# A nanobody against a HicA family toxin

The starting design is a 118-residue nanobody modelled against a type II toxin-antitoxin system HicA family toxin from Microbacteriaceae. All structures and binding effects here are computed, and only experiments could confirm them.

Target sequence: MKAREVITKITSQGGELIRQRGSHRFFRIEVNGVVAHTTVSGKDRDDIPAGLLSKIDRDLAPALGKGWTKK

Starting nanobody, numbered sequentially rather than by an antibody scheme: QVQLVESGGGLVQPGGSLRLSCVASGFTSSKYIMNWFRQAPGKEREFVAGVSSDDDGAYYADSVKGRFTVSRDDAKNTVYLQMNSLKPEDTGVYYCKRVDDRRGYSLWGQGTQVTVSS

Predicted complex (target, then binder):
């Protein structure tokens, strides 16, 4: 899954870009009063390693539910 | 001294268009991530669109993707939200936000009302 695709899933759910340092983009989401944050590393066309994708899924799971990256 | 002022809201029929402006004073807006939020009556403030400081990348909520375009004009220190194909569910107060994650601050404008109604 490309970093661009992961970011699109985050922003489509209402996540906001809150910081960018080089290829590291930081996102915040709030759903029903639950706030969560994650970082997406990589340029838009880079593949996200499976370990990083699992961390991103876990980071936003309190707001979006576990496995939201697969939906 | 530092502020954001939104303008360009109004009453429009479904299918219409509006362009919102967010004029920054006291700082250079191109150095910051600039986001648009909206708040409908009885709902929480929600992300609409944003533009990065680094590469001018644009980001959109799913509900507005393909209809709204965020842009900036650095010469005027202004961020725009072009809203096309407006729907009644787009009704709300639209806020411009400067993101400053170094200190956990955010600078918000006072908002501009958008009403989409027949």

The nanobody lies across a target strand, Glu16 to Arg21, and a neighbouring helix. Its Ile33 and Val99 pack on the strand, while its Asn35, Lys97, Phe37 and Phe47 gather around target Glu16. From CDR2, Ser52 and Asp54 hydrogen-bond to target Gln20, and Tyr59 reaches the helix. In CDR3, Asp101 forms a salt bridge with target Arg19. Every mutation below is in the nanobody.

## Round 1: S52R/Y59V

Ser52 hydrogen-bonds to target Gln20. Tyr59 packs against the target's Ile7, Thr11 and Leu17 and hydrogen-bonds to its Arg25.

The variant is predicted to bind much worse, and the model cannot place it reliably. Valine lacks tyrosine's reach and hydroxyl, while arginine brings bulk and positive charge to an arginine-rich surface. Either could be responsible.

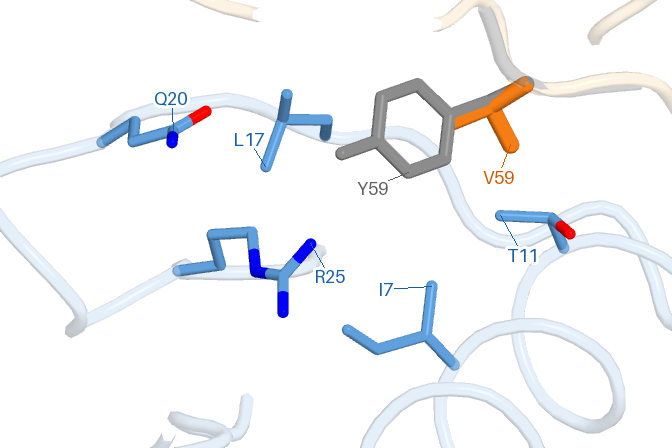
Y59V overlaid on the earlier pose near target Ile7, Thr11, Leu17 and Arg25, with the old side chain gray, the new one orange and target residues blue. These views use one predicted model apiece and draw its polar contacts as dashes; some don't hold up in repeat predictions, and the text doesn't count them.

## Round 2: N35D/Y59R

Asn35 hydrogen-bonds to target Glu16 and the backbone of target Leu17. Tyr59 spans the helix and strand.

By the model, this pair is far less likely to bind, and no dependable pose emerges. Both mutations plausibly bring like charges together: Asp35 beside target Glu16, and Arg59 beside target Arg25.

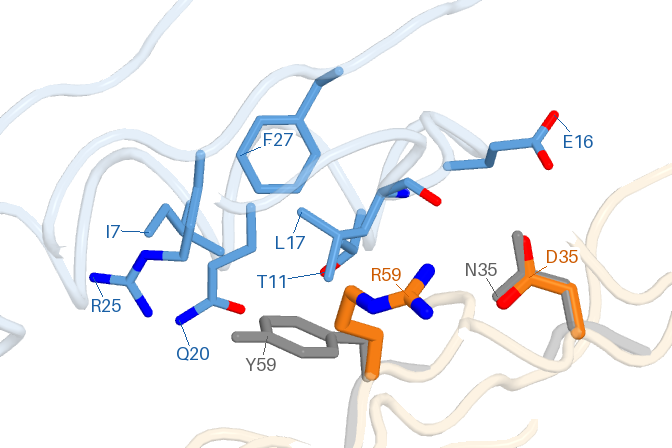
N35D/Y59R overlaid on the earlier pose, with target Glu16, Leu17 and Arg25.

## Round 3: D55N/A58T

Both positions are in CDR2. Asp55 only grazes target Gln20, and Ala58 has no lasting contact.

This variant is predicted to bind better and becomes the best design so far. Asn55 still only grazes Gln20, Thr58 makes no consistent contact, and the nanobody's Asp54 stops packing on Gln20. The contacts do not explain the gain.

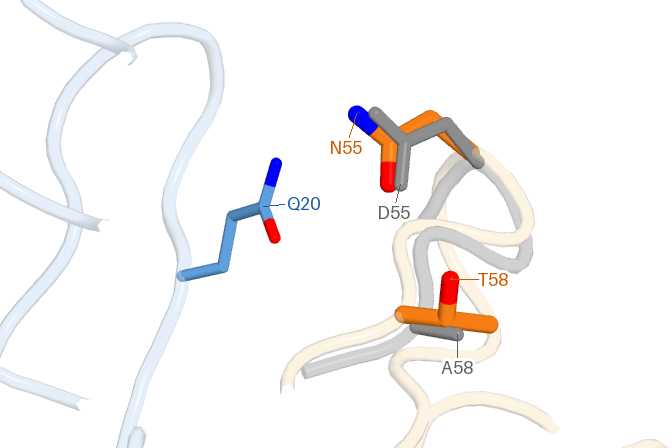
D55N/A58T beside target Gln20.

## Round 4: Y59F/R103Y

Tyr59 contributes both ring packing and a hydrogen bond to target Arg25. Arg103, in CDR3, does not engage the target.

Predicted binding is much worse. Phe59 keeps the packing on target Ile7 and Leu17 but loses Thr11 and the bond to Arg25, while Tyr103 stays out of contact. The missing hydroxyl is the likelier cause, though an indirect effect through CDR3 remains possible.

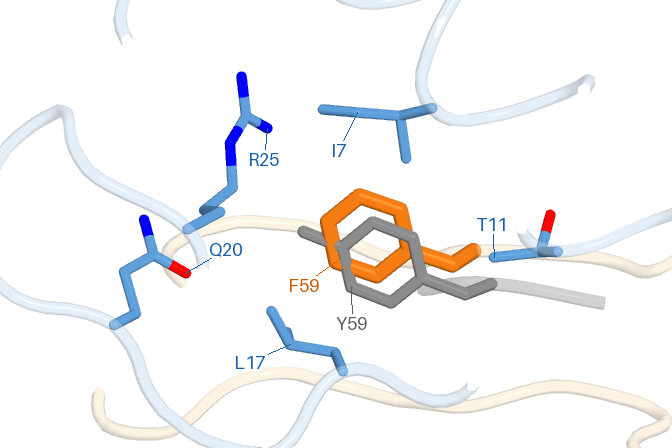
Y59F with target Ile7, Thr11, Leu17 and Arg25.

## Round 5: V99W/D101Q

In the best design so far, these CDR3 residues touch the target lightly: Val99 at Ile18, and Asp101 at Gln20 and Arg21.

The model rates the variant far less likely to bind and finds no convincing pose. Tryptophan may be too large for the space beside target Ile18, and glutamine removes a negative charge near basic target residues.

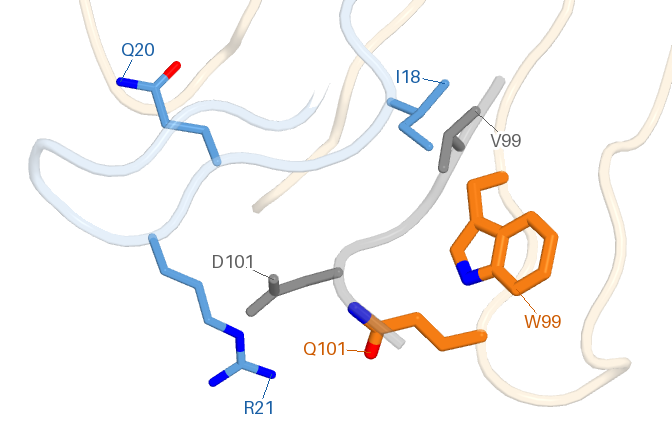
V99W/D101Q overlaid on the earlier pose, with target Ile18, Gln20 and Arg21.

## Round 6: S30D/I33V

In CDR1, the nanobody's Ser30 makes no regular contact, whereas Ile33 rests on target Leu17, Ile18 and Arg19.

The pair is predicted to bind much worse. Val33 reaches only Leu17, Asp30 stays off the target, and the backbone hydrogen bond between nanobody Asp62 and target Ser12 disappears. Isoleucine's extra carbon probably helps cover the strand.

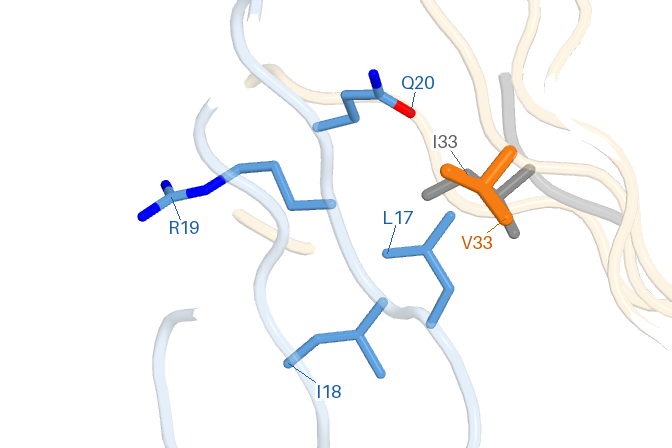
I33V against target Leu17, Ile18 and Arg19.

## Round 7: N55D/K97N

Asn55, which brushes target Gln20, returns to aspartate. Lys97 forms a salt bridge with target Glu16.

Binding is far less likely, by the model, and the placement is uncertain. The starting design docks with Asp55, so suspicion falls on K97N: a short, neutral asparagine cannot balance the charge of Glu16.

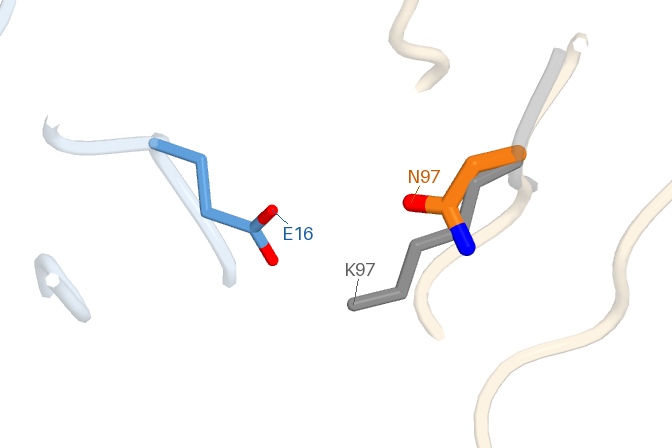
K97N overlaid on the earlier pose beside target Glu16.

## Round 8: N55D/V99I

The same reversal at position 55 now accompanies a mutation of Val99, which makes only glancing contact with target Ile18.

The variant is predicted to bind much better and becomes the best design so far, retaining Thr58. Ile99 packs against target Ile18, Asp55 hydrogen-bonds to target Gln20, and Asp54 both bonds to and packs on Gln20. A slightly larger branched side chain seems to fill a gap, though the firmer CDR2 contacts may share the credit.

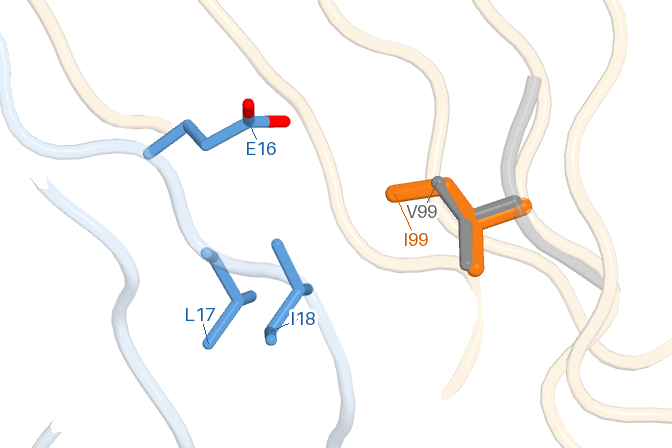
V99I with target Glu16, Leu17 and Ile18.

## Round 9: D54V/D101S

Asp54 packs on target Gln20 and hydrogen-bonds to it. Asp101 skims target Arg19, Gln20 and Arg21.

By the model, this design is more likely to bind, and both mutations carry forward. Val54 keeps the packing without the hydrogen bond, while Ser101 makes a backbone-to-backbone hydrogen bond with Gln20. The smaller serine may let CDR3 settle against the strand. There are apparent costs: nanobody Arg102 now sits near the like-charged target Arg21, and nanobody Tyr60 loses its backbone bond to target Thr11.

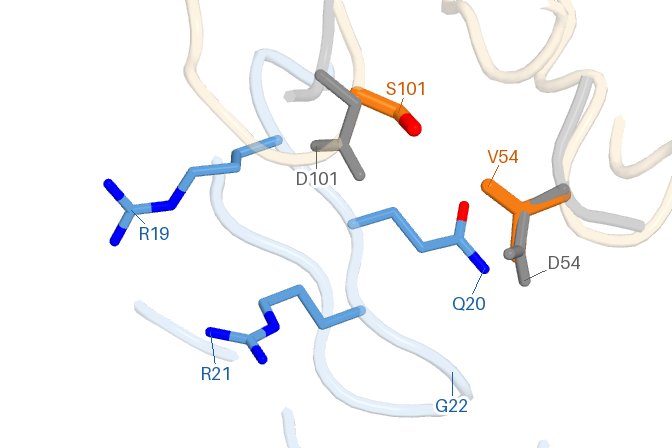
D54V/D101S with target Arg19, Gln20 and Arg21.

## Round 10: I33L/S52G

Ile33 covers target Leu17 through Arg19, and Ser52 hydrogen-bonds to target Gln20.

The prediction is for much worse binding, without a trustworthy pose. Leucine matches isoleucine in size but branches differently and may fit the strand poorly. Glycine removes the serine hydroxyl and could loosen CDR2.

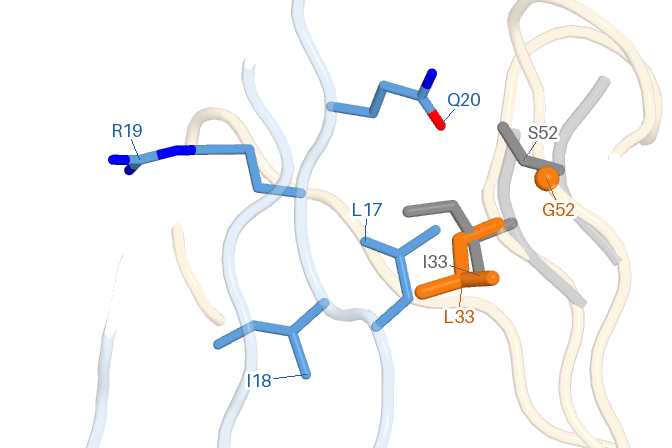
I33L/S52G overlaid on the earlier pose, with target Leu17 through Gln20.

## Round 11: I33F/N35W

Aromatic rings replace Ile33, which packs on the target strand, and Asn35, which hydrogen-bonds to target Glu16 and Leu17.

This variant is far less likely to bind, by the model, which settles on no clear pose. The rings probably crowd a close-fitting part of the interface, and tryptophan cannot reproduce the bonding pattern of asparagine's amide.

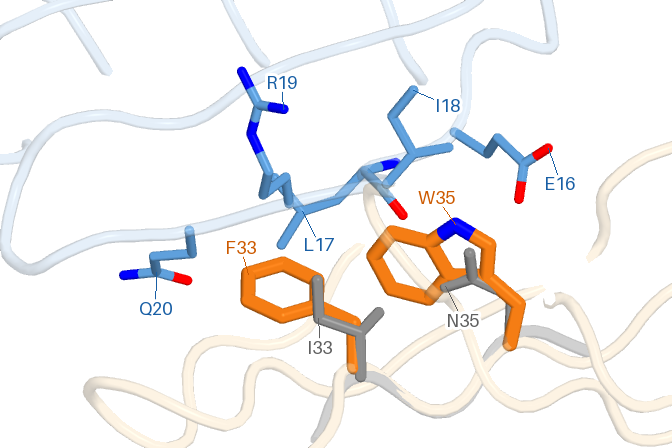
I33F/N35W overlaid on the earlier pose, with target Glu16 through Arg19.

## Round 12: V54D/R102Y

Val54 packs on target Gln20, and Arg102 lies close to the positive charge of target Arg21.

Predicted binding is about the same, so the round 9 design stays. Asp54 also packs on Gln20, while Tyr102 packs on Arg21 and forms a backbone hydrogen bond with it. Nanobody Phe47 gains contact with target Gly15, but Thr58 loses a backbone bond it had been making to target Arg4. Gains and losses may cancel.

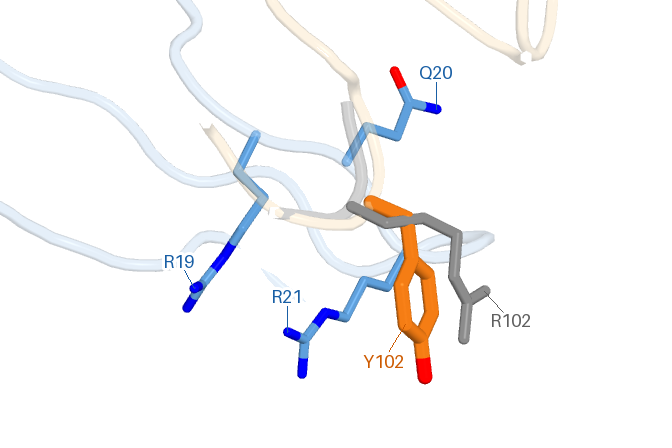
R102Y with target Arg19, Gln20 and Arg21.

## Round 13: Y59E/K97H

Tyr59 now packs on target Arg4 as well as Ile7, Thr11 and Leu17, and still bonds to Arg25. Lys97 pairs with target Glu16.

The variant is predicted to bind much worse and adopts a different pose. Glu59 packs on target Arg21 and forms a salt bridge with it, while His97 has no stable partner. The new ion pair apparently cannot make up for the lost ring packing and Glu16 bridge.

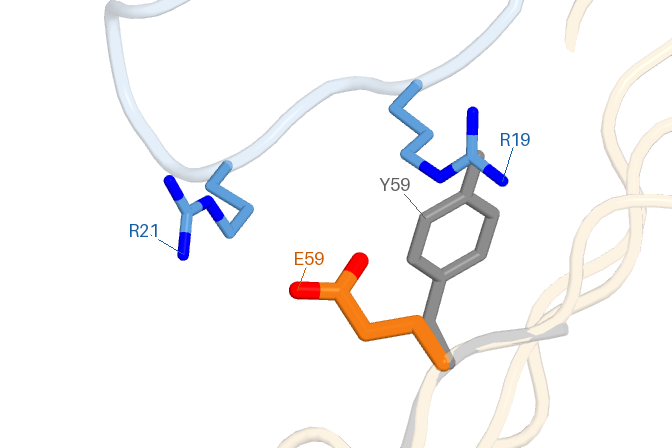
Y59E near target Arg19 and Arg21, with the earlier nanobody overlaid on the new pose.

## Round 14: N35D/Y59K

Asn35 bonds to target Glu16 and Leu17, while Tyr59 links the target's helix to its Leu17 and Arg25.

Binding is much less likely, by the model, and the pose is unresolved. As in round 2, an acid would face Glu16 and a base would approach Arg25. Since both rounds include N35D, neither isolates the cost of a positive charge at 59.

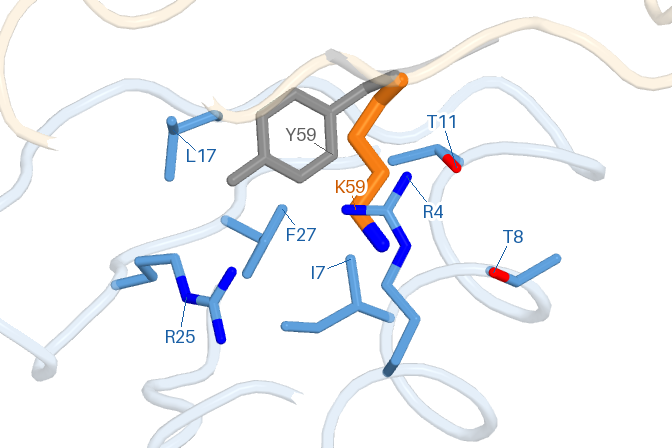
Y59K overlaid on the earlier pose, with target Arg4, Ile7, Thr11, Leu17 and Arg25.

## Round 15: D55H/G104D

Asp55 hydrogen-bonds to target Gln20. Gly104, in CDR3, just brushes target Ile18 and Arg19.

The pair is predicted to bind far worse, with no reliable placement. Histidine may disrupt the bond to Gln20, and any side chain at 104 could crowd the strand or alter the loop's shape.

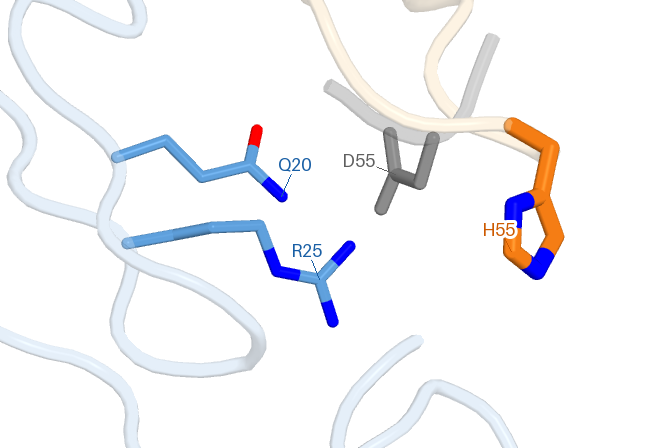
D55H overlaid on the earlier pose, with target Gln20 and Arg25.

## Round 16: D55K/I99R

Long basic residues replace Asp55, a hydrogen-bond partner of target Gln20, and Ile99, which packs on target Ile18.

The model finds binding far less likely and offers no firm pose. Both mutations add positive charge near an already basic surface, and arginine is probably a poor substitute in a snug hydrophobic contact.

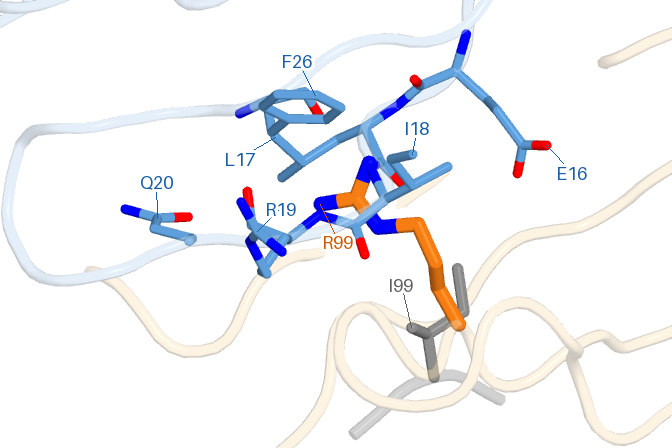
I99R overlaid on the earlier pose, with target Glu16 through Gln20.

## Round 17: I33V/R102D

Ile33 lies on target Leu17, Ile18 and Arg19, and Arg102 remains near target Arg21.

This variant is predicted to bind worse. Val33 loses Ile18, as in round 6, and Asp102 only grazes Arg19 and Arg21 without forming a salt bridge. Nanobody Ser101 trades its backbone bond with target Gln20 for one to Arg19. The charge reversal seems to offer too little to offset the thinner packing.

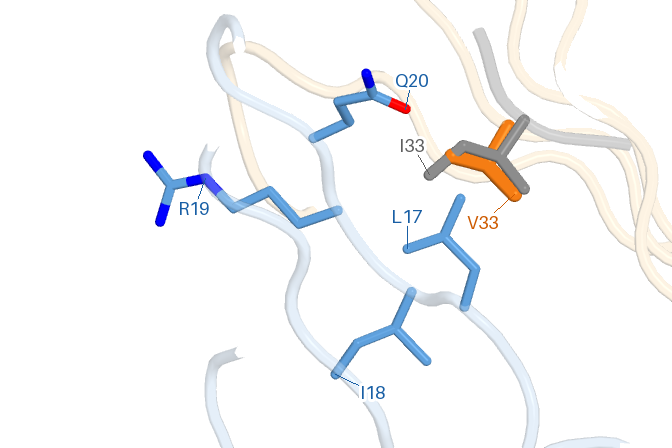
I33V against target Leu17, Ile18 and Arg19.

## Round 18: N35F/T58Y

Asn35 hydrogen-bonds to target Glu16 and Leu17, and Thr58 makes a backbone hydrogen bond with target Arg4.

Much worse binding is predicted, and the model cannot dock the variant convincingly. Phenylalanine would remove the polar partner of Glu16 and the Leu17 backbone. Tyrosine could in principle keep a backbone bond at 58, making N35F the likelier cause.

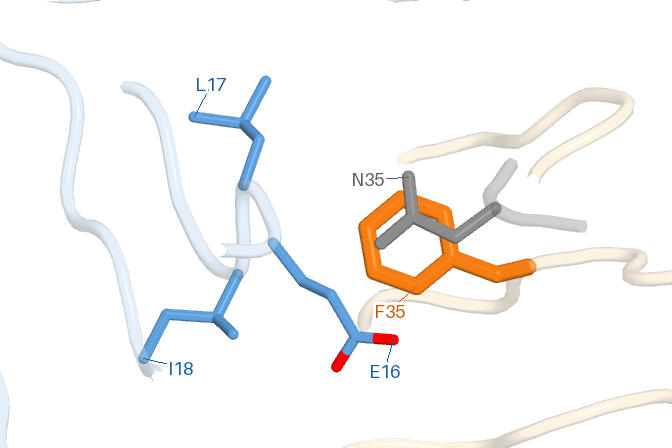
N35F with target Glu16, Leu17 and Ile18.

## The final design

The best design overall comes from round 9 and differs from the start by D54V/A58T/V99I/D101S. It is predicted to bind much better than the starting nanobody, with a confidently modelled interface.

Final sequence: QVQLVESGGGLVQPGGSLRLSCVASGFTSSKYIMNWFRQAPGKEREFVAGVSSVDDGTYYADSVKGRFTVSRDDAKNTVYLQMNSLKPEDTGVYYCKRIDSRRGYSLWGQGTQVTVSS

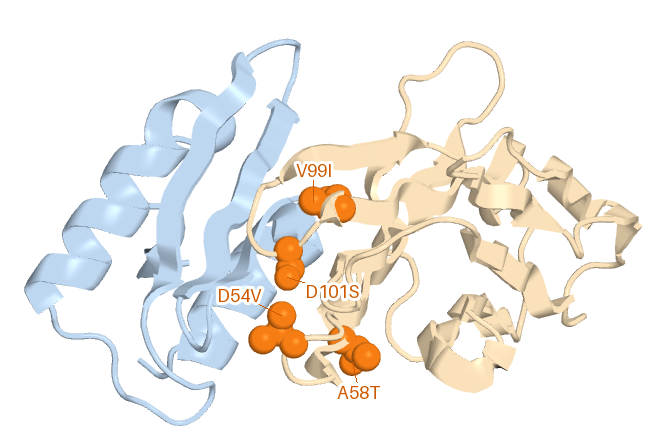
The whole final complex, with the target pale blue, the nanobody pale orange and the side chains that differ from the start as orange spheres.

## What this target wants from a binder

Because mutations come in pairs, preferences at single positions are inferences. Along the target's Leu17 to Arg19, the predictions favor closely fitted, branched hydrophobic side chains, with isoleucine at nanobody positions 33 and 99. For target Glu16, they favor the neutral amide of Asn35 and the positive charge of Lys97, with framework Phe37 and Phe47 packed alongside. They also favor Tyr59, whose ring covers the target's helix and Leu17 while its hydroxyl reaches Arg25.

Around target Gln20, the favored design uses small hydrogen-bonding side chains, Ser52 and Asp55, plus the backbone of Ser101. Position 54 accommodates valine or aspartate, and 102 arginine or tyrosine. Nanobody Thr58 adds a backbone bond to target Arg4, while Asp62 and Lys65 hold target Ser12.

The predictions argue against bulky rings at 33, 35 or 99, an acid facing target Glu16, added positive charge at 52, 55 or 99, and any of the tested replacements for Tyr59 or Lys97. They favor modest adjustments of fit that leave these central contacts intact.